# Nanobody variants against the tellurite resistance protein TerB

The surface that this nanobody covered on TerB from Aureimonas was largely helical, a hydrophobic patch bordered by acidic and polar side chains. The target sequence may represent just one domain of the protein.

Target sequence: MTAPVDPEISALIGEVIAADLLKPNSPELAVARLVATKGQGALDAQERDIFERLVLPILAKPLRDQVAIASILRRGGYVPRKIQY

Starting nanobody: EVQLVESGGGVVQPGGSLRLSCAASGFEIFWPAMYWYRQAAGIERELIASIDYRGSISYVKSVKGRFTISRDNSENTMYLQMNSLRAEDTGLYYCAKSSRPLVPVSDVPPESDMYWGQGTLVTVSS

Backbone model:
């Protein structure tokens, strides 16, 4: 019996895609969609290599930090210094 | 629903081998950290082996070199190969999963934050 797709993982991948953290029209975007819909078990050897090298590191890092930096860079802005007391 | 079912326990002579299985359902075993614990009578449960989503593995010193944790993601099953068994390896063996995905072996959560199997009994006696 195959396991269902993890809802927490599917949601996280959806957020990563919506935040444009994966290059458009790329193999890693296609692989991310496969994992979100069919699970990581559906990947062949080439797709698994792409997943482990290009998708998994993005999933494992704090998404909020990645989204904030990506949003600032899209506006051509400077990444702010931390505020200290 | 998350379920973990251990099997493969039994009676074996010292120096013998057993292979334990942990069949998982309700989640893909790739994502969480997965663990083997054991409990001898009158002793607290002991973490003995861990594997995480990257395939990183950690063992407690007393089993290192004798036990091998592995998983088969296509069968959604984790294994513990136990070789060179000793009397002190006798106990109830549990598999467990972290509640969150993407947990590294270096960051073992409290036992209250895990899902547990029922255990399988291993007896090493002459």
């Amino acid at each position: 019996m195959t396991a269902p797709v993890d809802p927490e993982i599917s949601a996280l991948i959806g957020e990563v895609i919506a935040a444009d953290l994966l290059k458009p029209n790329s193999p890693e975007l296609a692989v991310a969609r496969l994992v979100a819909t069919k699970g990581q078990g559906a990947l062949d050897a080439q797709e698994r290599d792409i997943f482990e090298r290009l998708v998994l590191p993005i999933l494992a890092k704090p998404l909020r930090d990645q989204v904030a930096i990506a949003s600032i860079l899209r506006r051509g802005g400077y990444v702010p210094r931390k505020i200290q007391y | 629903e998350v379920q973990l079912v251990e099997s493969g326990g039994g009676v074996v002579q010292p120096g013998g081998s057993l292979r334990l299985s942990c069949a998982a359902s309700g989640f893909e075993i790739f994502w969480p950290a997965m663990y083997w614990y054991r409990q001898a009578a009158g002793i607290e449960r002991e973490l003995i082996a861990s594997i995480d989503y990257r395939g990183s593995i950690s063992y407690v010193k007393s089993v290192k070199g004798r036990f091998t944790i592995s998983r088969d993601n296509s069968e959604n099953t984790m294994y513990l190969q136990m070789n060179s068994l000793r009397a002190e390896d006798t106990g109830l063996y549990y598999c467990a999963k972290s509640s969150r995905p993407l947990v590294p072996v270096s960051d073992v959560p409290p036992e209250s934050d895990m899902y547990w199997g029922q255990g399988t009994l291993v007896t090493v006696s002459s």

All structures were predictions, and effects on binding were judged from computed interface scores, not measured. Numbering runs sequentially along each chain, not by an antibody scheme.

In the starting model, the binder's CDR1 lay against target I9, V35, Q40 and F51, CDR2 reached L56 and A60, and CDR3 met E8, I9 and L59. Each step made replacements in the baseline, the best design up to that point, and was compared with it.

1. P32→Y replaced a CDR1 proline that had no consistent contact with the target. Predicted affinity was higher, and the variant became the baseline. The tyrosine hydrogen-bonded to target D6, probably supplying a useful polar link at the acidic edge of the patch. Binder E28 also gained a hydrogen bond to target Q40, while binder W31 lost contact with L59.

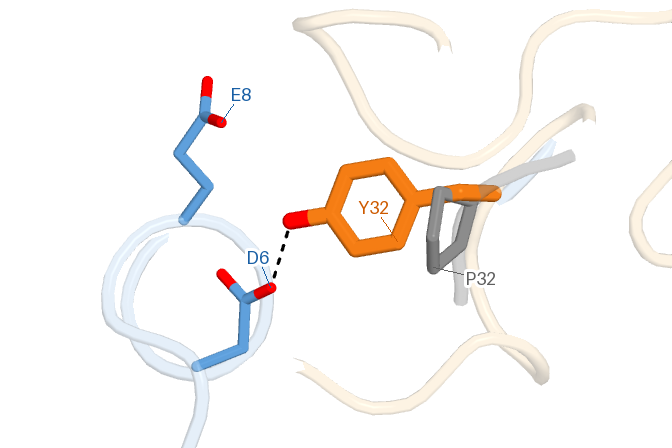
P32→Y is shown beside target D6 and E8, with the old side chain gray, the new one orange and target residues blue. Only one of the repeated predictions is pictured each time, with dashes for its possible hydrogen bonds; the text counts only contacts that most of the models share.

2. Y32→A removed the ring and hydroxyl that reached target D6. The variant was far inferior by the score and could not be placed reliably on the target. Proline had also lacked that hydrogen bond, so alanine may have cost something more by leaving the loop flexible.

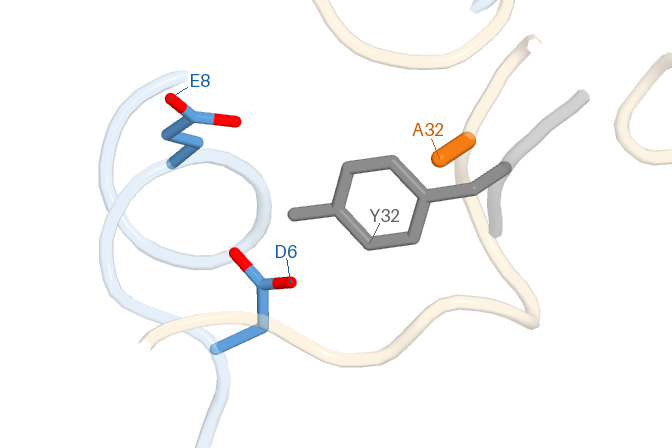
Y32→A is shown with target D6 and E8.

3. F30→V put a short, branched side chain where a CDR1 ring had rested on target Q40 and F51. Predicted affinity was much lower. No dependable complex emerged, perhaps because valine, although hydrophobic, could not span the surface that the ring had covered.

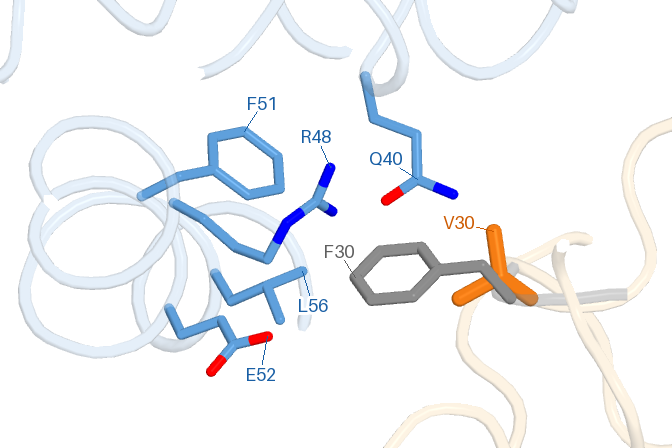
F30→V is shown among target Q40, R48, F51, E52 and L56.

4. E28→N/P101→V altered two loops. In CDR1, E28 had touched target A3 and hydrogen-bonded to Q40; in CDR3, P101 had lain against target E8 and I9. This was expected to be a much weaker binder. Its placement was uncertain, and the loss could not be assigned to either replacement.

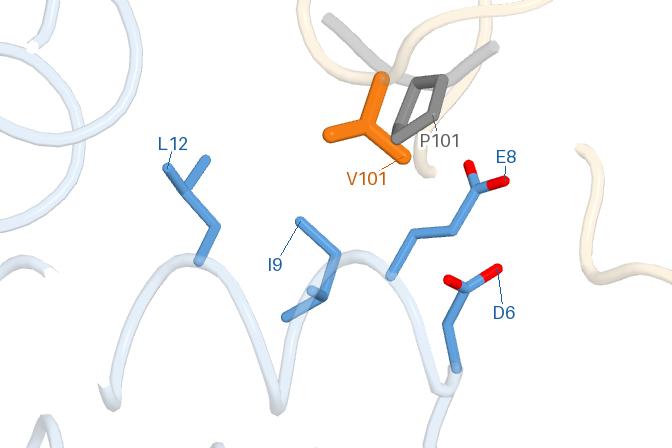
The P101→V replacement is shown near target D6, E8, I9 and L12.

5. Y32→P/L102→I exchanged the tyrosine bonded to target D6 for the original proline, and reshaped a CDR3 leucine that touched target I9 and L59. By the score the pair was far inferior, and it had no well-defined binding mode. Undoing step 1 presumably contributed, and isoleucine's branching near the backbone may have added to the cost.

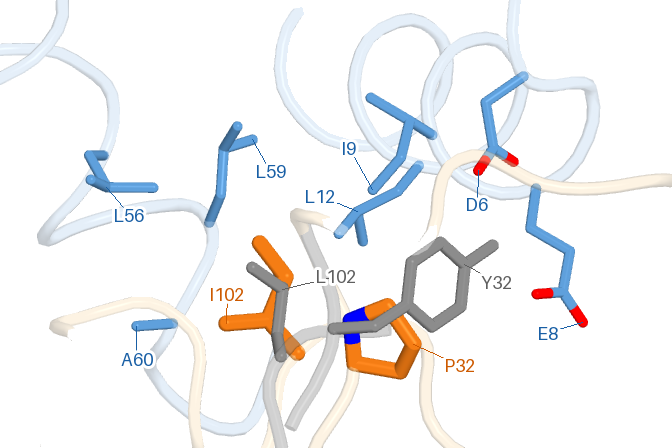
Y32→P/L102→I is shown with target D6, E8, I9, L12, L56, L59 and A60.

6. F30→N swapped the ring lying on target Q40 and F51 for a small amide. Predicted affinity was far lower. The asparagine only grazed Q40, and despite some new contacts elsewhere, binder E28 lost its hydrogen bond to Q40 and binder Y53 left target A60. Together with the valine result, this suggested that position 30 needed a large nonpolar face.

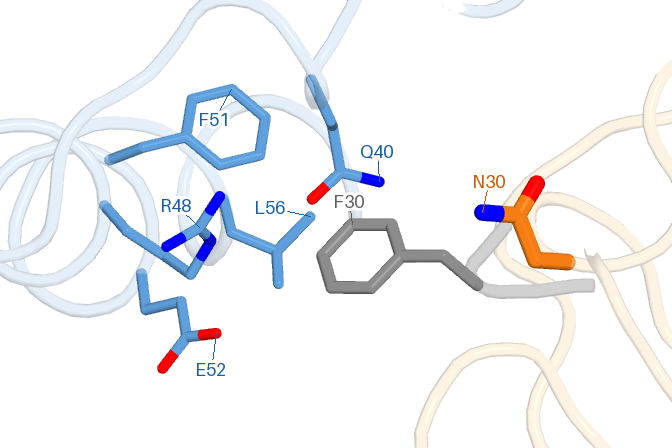
F30→N is shown among target Q40, R48, F51, E52 and L56.

7. W31→I/P101→R replaced the CDR1 tryptophan seated against target I9, V35, Q40 and F51, along with the proline on target E8 and I9. The result was expected to be a far weaker binder, and no trustworthy arrangement of the chains was found. Lost aromatic packing or the long, charged arginine could each have been responsible.

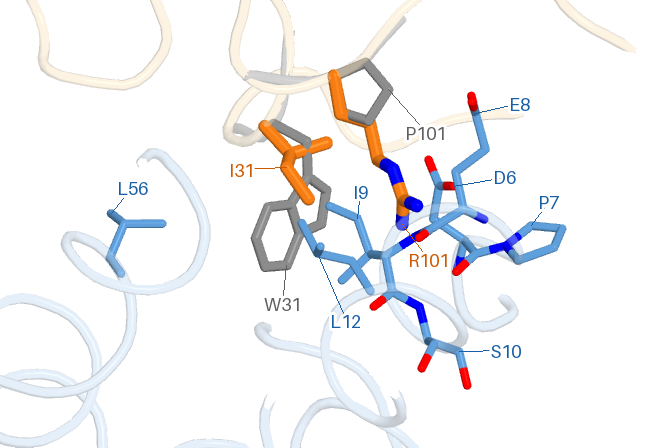
W31→I/P101→R, laid onto the earlier design's pose, is shown with target D6, P7, E8, I9, S10, L12 and L56.

8. Y53→L changed the CDR2 residue that covered target L56 and A60. This variant was inferior by the score. Leucine kept L56 but no longer reached A60, and a new contact between binder L102 and target L12 apparently did not make up for the shorter side chain.

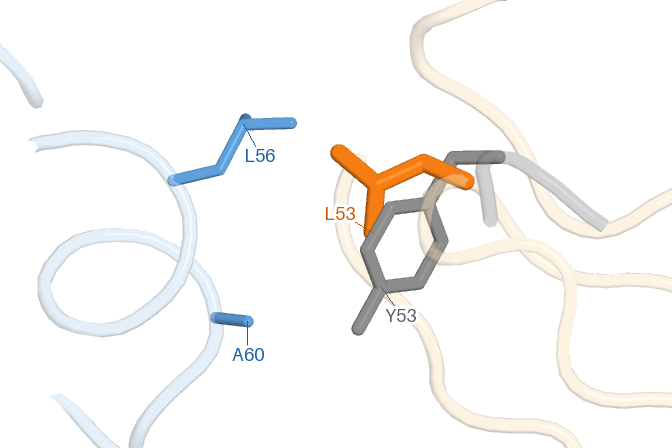
Y53→L is shown against target L56 and A60.

9. R100→Y removed a CDR3 arginine that had formed a salt bridge with target E8 in the starting model but only brushed it in the baseline. Predicted affinity was lower. Tyrosine touched E8 just as lightly, so the contacts did not explain the drop, though positive charge near this acidic edge may have mattered.

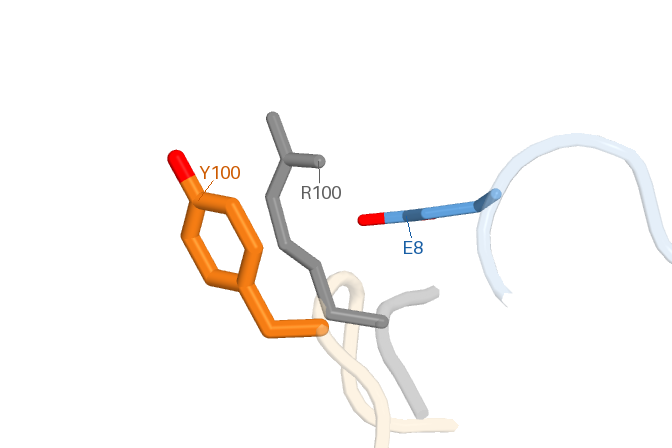
R100→Y is shown beside target E8.

10. Y53→F took the hydroxyl off the ring lying on target L56 and A60. Predicted affinity was essentially unchanged, and the baseline kept tyrosine. Phenylalanine preserved both contacts, which, set beside step 8, suggested that the ring mattered and the hydroxyl did little.

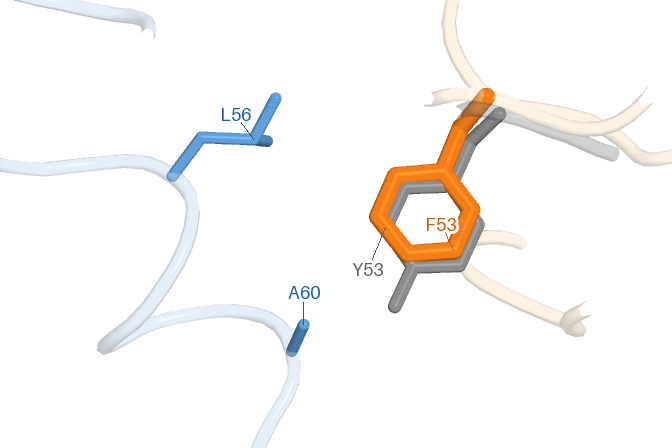
Y53→F is shown against target L56 and A60.

11. W31→F put a smaller aromatic where tryptophan had met target I9, V35, Q40 and F51. The variant was superior by the score and was carried forward. Phenylalanine kept those partners and added L56. Binder E28 traded a hydrogen bond to target Q40 for a backbone hydrogen bond to D6 and contacts with V5 and G39, while binder F30 lost F51. The smaller ring may have let CDR1 settle more comfortably.

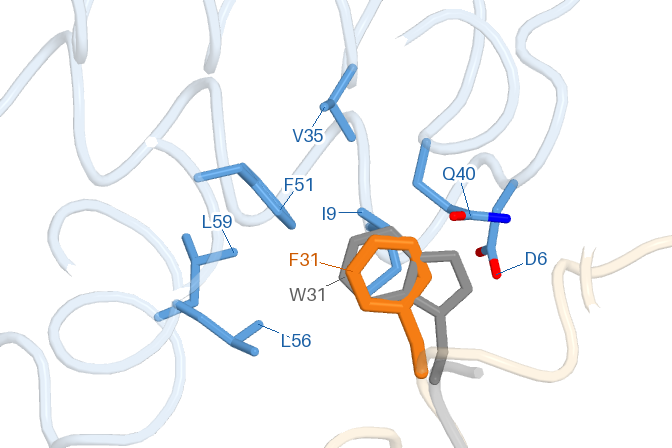
W31→F is shown among target D6, I9, V35, Q40, F51, L56 and L59.

12. G26→E added an acidic side chain to a CDR1 position that skimmed target V5 and P7. It was expected to be a weaker binder. The glutamate found no stable partner; it may have restricted a backbone shape open to glycine, or been repelled by the target's acidic edge.

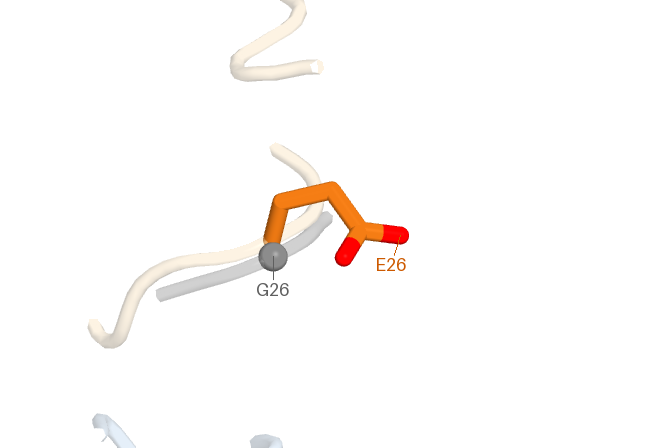
G26→E is shown with no target residue close enough to be drawn.

13. E28→W/S99→H replaced the glutamate that touched target V5, D6 and G39 and bonded to the Q40 backbone, together with a CDR3 serine that grazed target E8. Predicted affinity was higher, and both replacements entered the baseline. Tryptophan gave up the Q40 bond but kept the other contacts, including the backbone hydrogen bond to D6, and spread onto target I9 and the helical stretch A36, T37 and K38. Histidine still only grazed E8. The broader packing made tryptophan the likelier contributor, although this step did not separate the two.

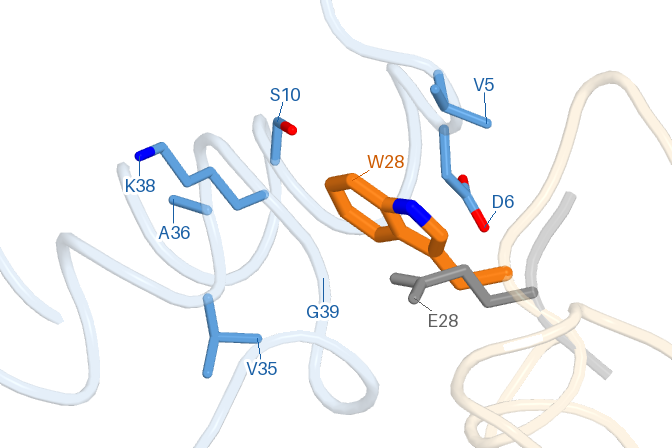
The E28→W replacement is shown with target V5, D6, S10, V35, A36, K38 and G39.

14. W28→T removed the indole that bridged target V5, D6 and I9 and the stretch from A36 to G39, leaving binder H99 in place. By the score this was far inferior. Threonine kept the backbone hydrogen bond to D6 and added one to the backbone of target P4, but most of the packing disappeared, and binder F31 lost target V35. This single replacement supported the idea that the broad ring was worth more here than an extra polar bond.

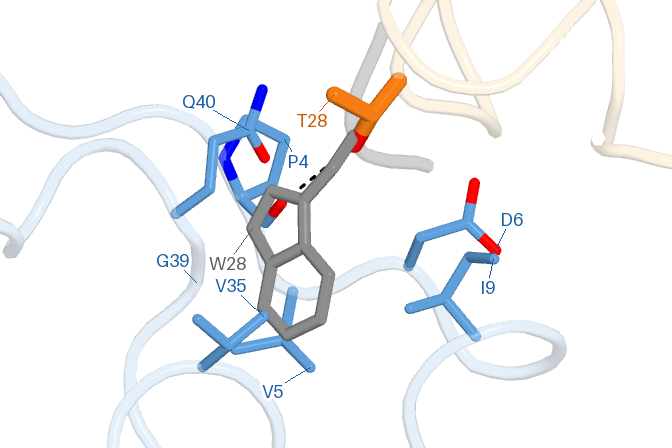
W28→T is shown with target P4, V5, D6, I9, V35, G39 and Q40.

15. F31→W restored tryptophan where phenylalanine lay against target I9, V35, Q40 and F51. Predicted affinity was much lower, with no convincing placement of the binder. Earlier baselines had accommodated W31, so the larger ring may have become harder to fit once binder W28 occupied the neighbouring surface.

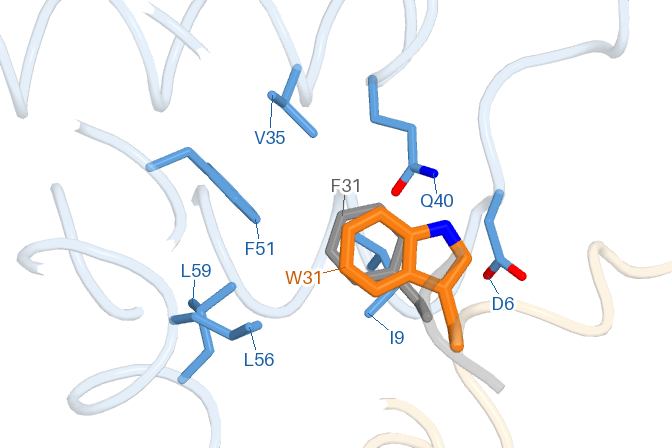
F31→W is shown among target D6, I9, V35, Q40, F51, L56 and L59.

16. F31→Y added a hydroxyl to that same ring on target I9, V35, Q40 and F51. The variant was expected to be a much weaker binder. Tyrosine hydrogen-bonded to Q40 and touched D6 but left V35. The binder shifted, and its W28 lost target V5, I9 and the backbone bond to D6. Satisfying the hydroxyl in a mostly nonpolar site probably pulled the loop out of position.

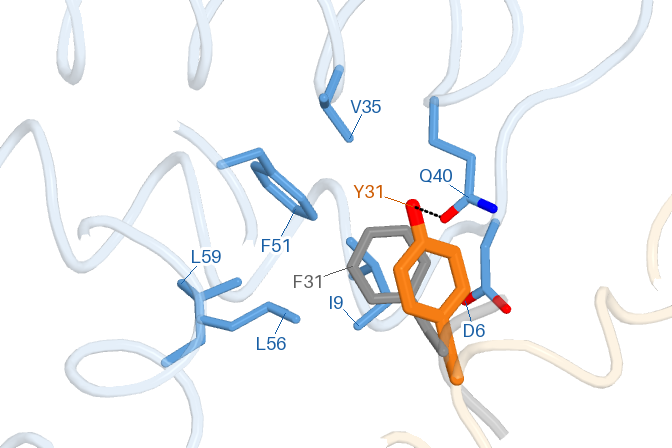
F31→Y is shown among target D6, I9, V35, Q40, F51, L56 and L59.

17. P101→Y placed an aromatic side chain where the CDR3 proline touched target E8 and I9. The variant was about level by the score, so proline stayed. Tyrosine retained both contacts and reached target L12, suggesting that there was room here but little to gain from filling it.

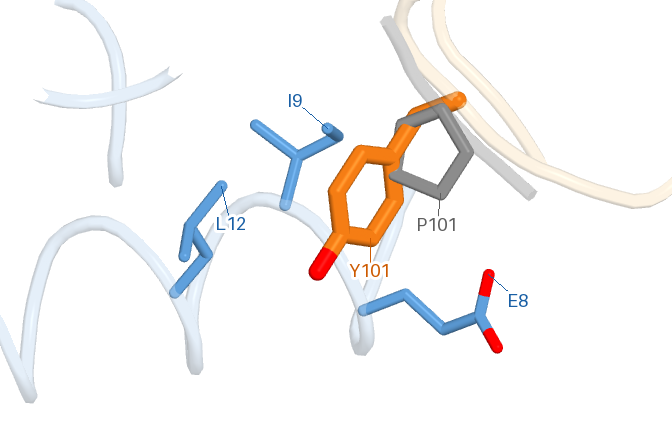
P101→Y is shown beside target E8, I9 and L12.

The best design of the series was the baseline from step 13, which differed from the start by E28→W/W31→F/P32→Y/S99→H. Its predicted affinity was far higher than that of the starting nanobody, and its interface was modelled with confidence.

Final nanobody: EVQLVESGGGVVQPGGSLRLSCAASGFWIFFYAMYWYRQAAGIERELIASIDYRGSISYVKSVKGRFTISRDNSENTMYLQMNSLRAEDTGLYYCAKSHRPLVPVSDVPPESDMYWGQGTLVTVSS

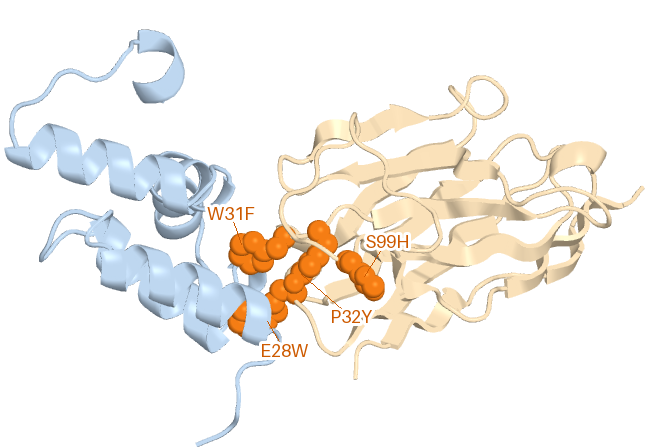
The whole final complex is shown with the target pale blue, the binder pale orange and the side chains that differ from the start as orange spheres.

Against this target, the predictions favored an aromatic CDR1 as the core of the interface. Binder W28 spread from target V5 and I9 to the helix around T37, F30 covered Q40, F51 and L56, F31 fitted against I9, V35, Q40 and F51, and Y32 hydrogen-bonded to D6. Around that core, they favored tyrosine or phenylalanine at binder position 53 over target L56 and A60, and accepted proline or tyrosine at 101. Binder L102 lay on target L59 and A60, and framework N73 bonded to target Q40, though neither was replaced alone in any step. The predictions argued against small side chains at binder positions 28, 30 and 32, extra bulk or a hydroxyl on the ring at 31, leucine at 53, glutamate at 26, and trading R100 for tyrosine.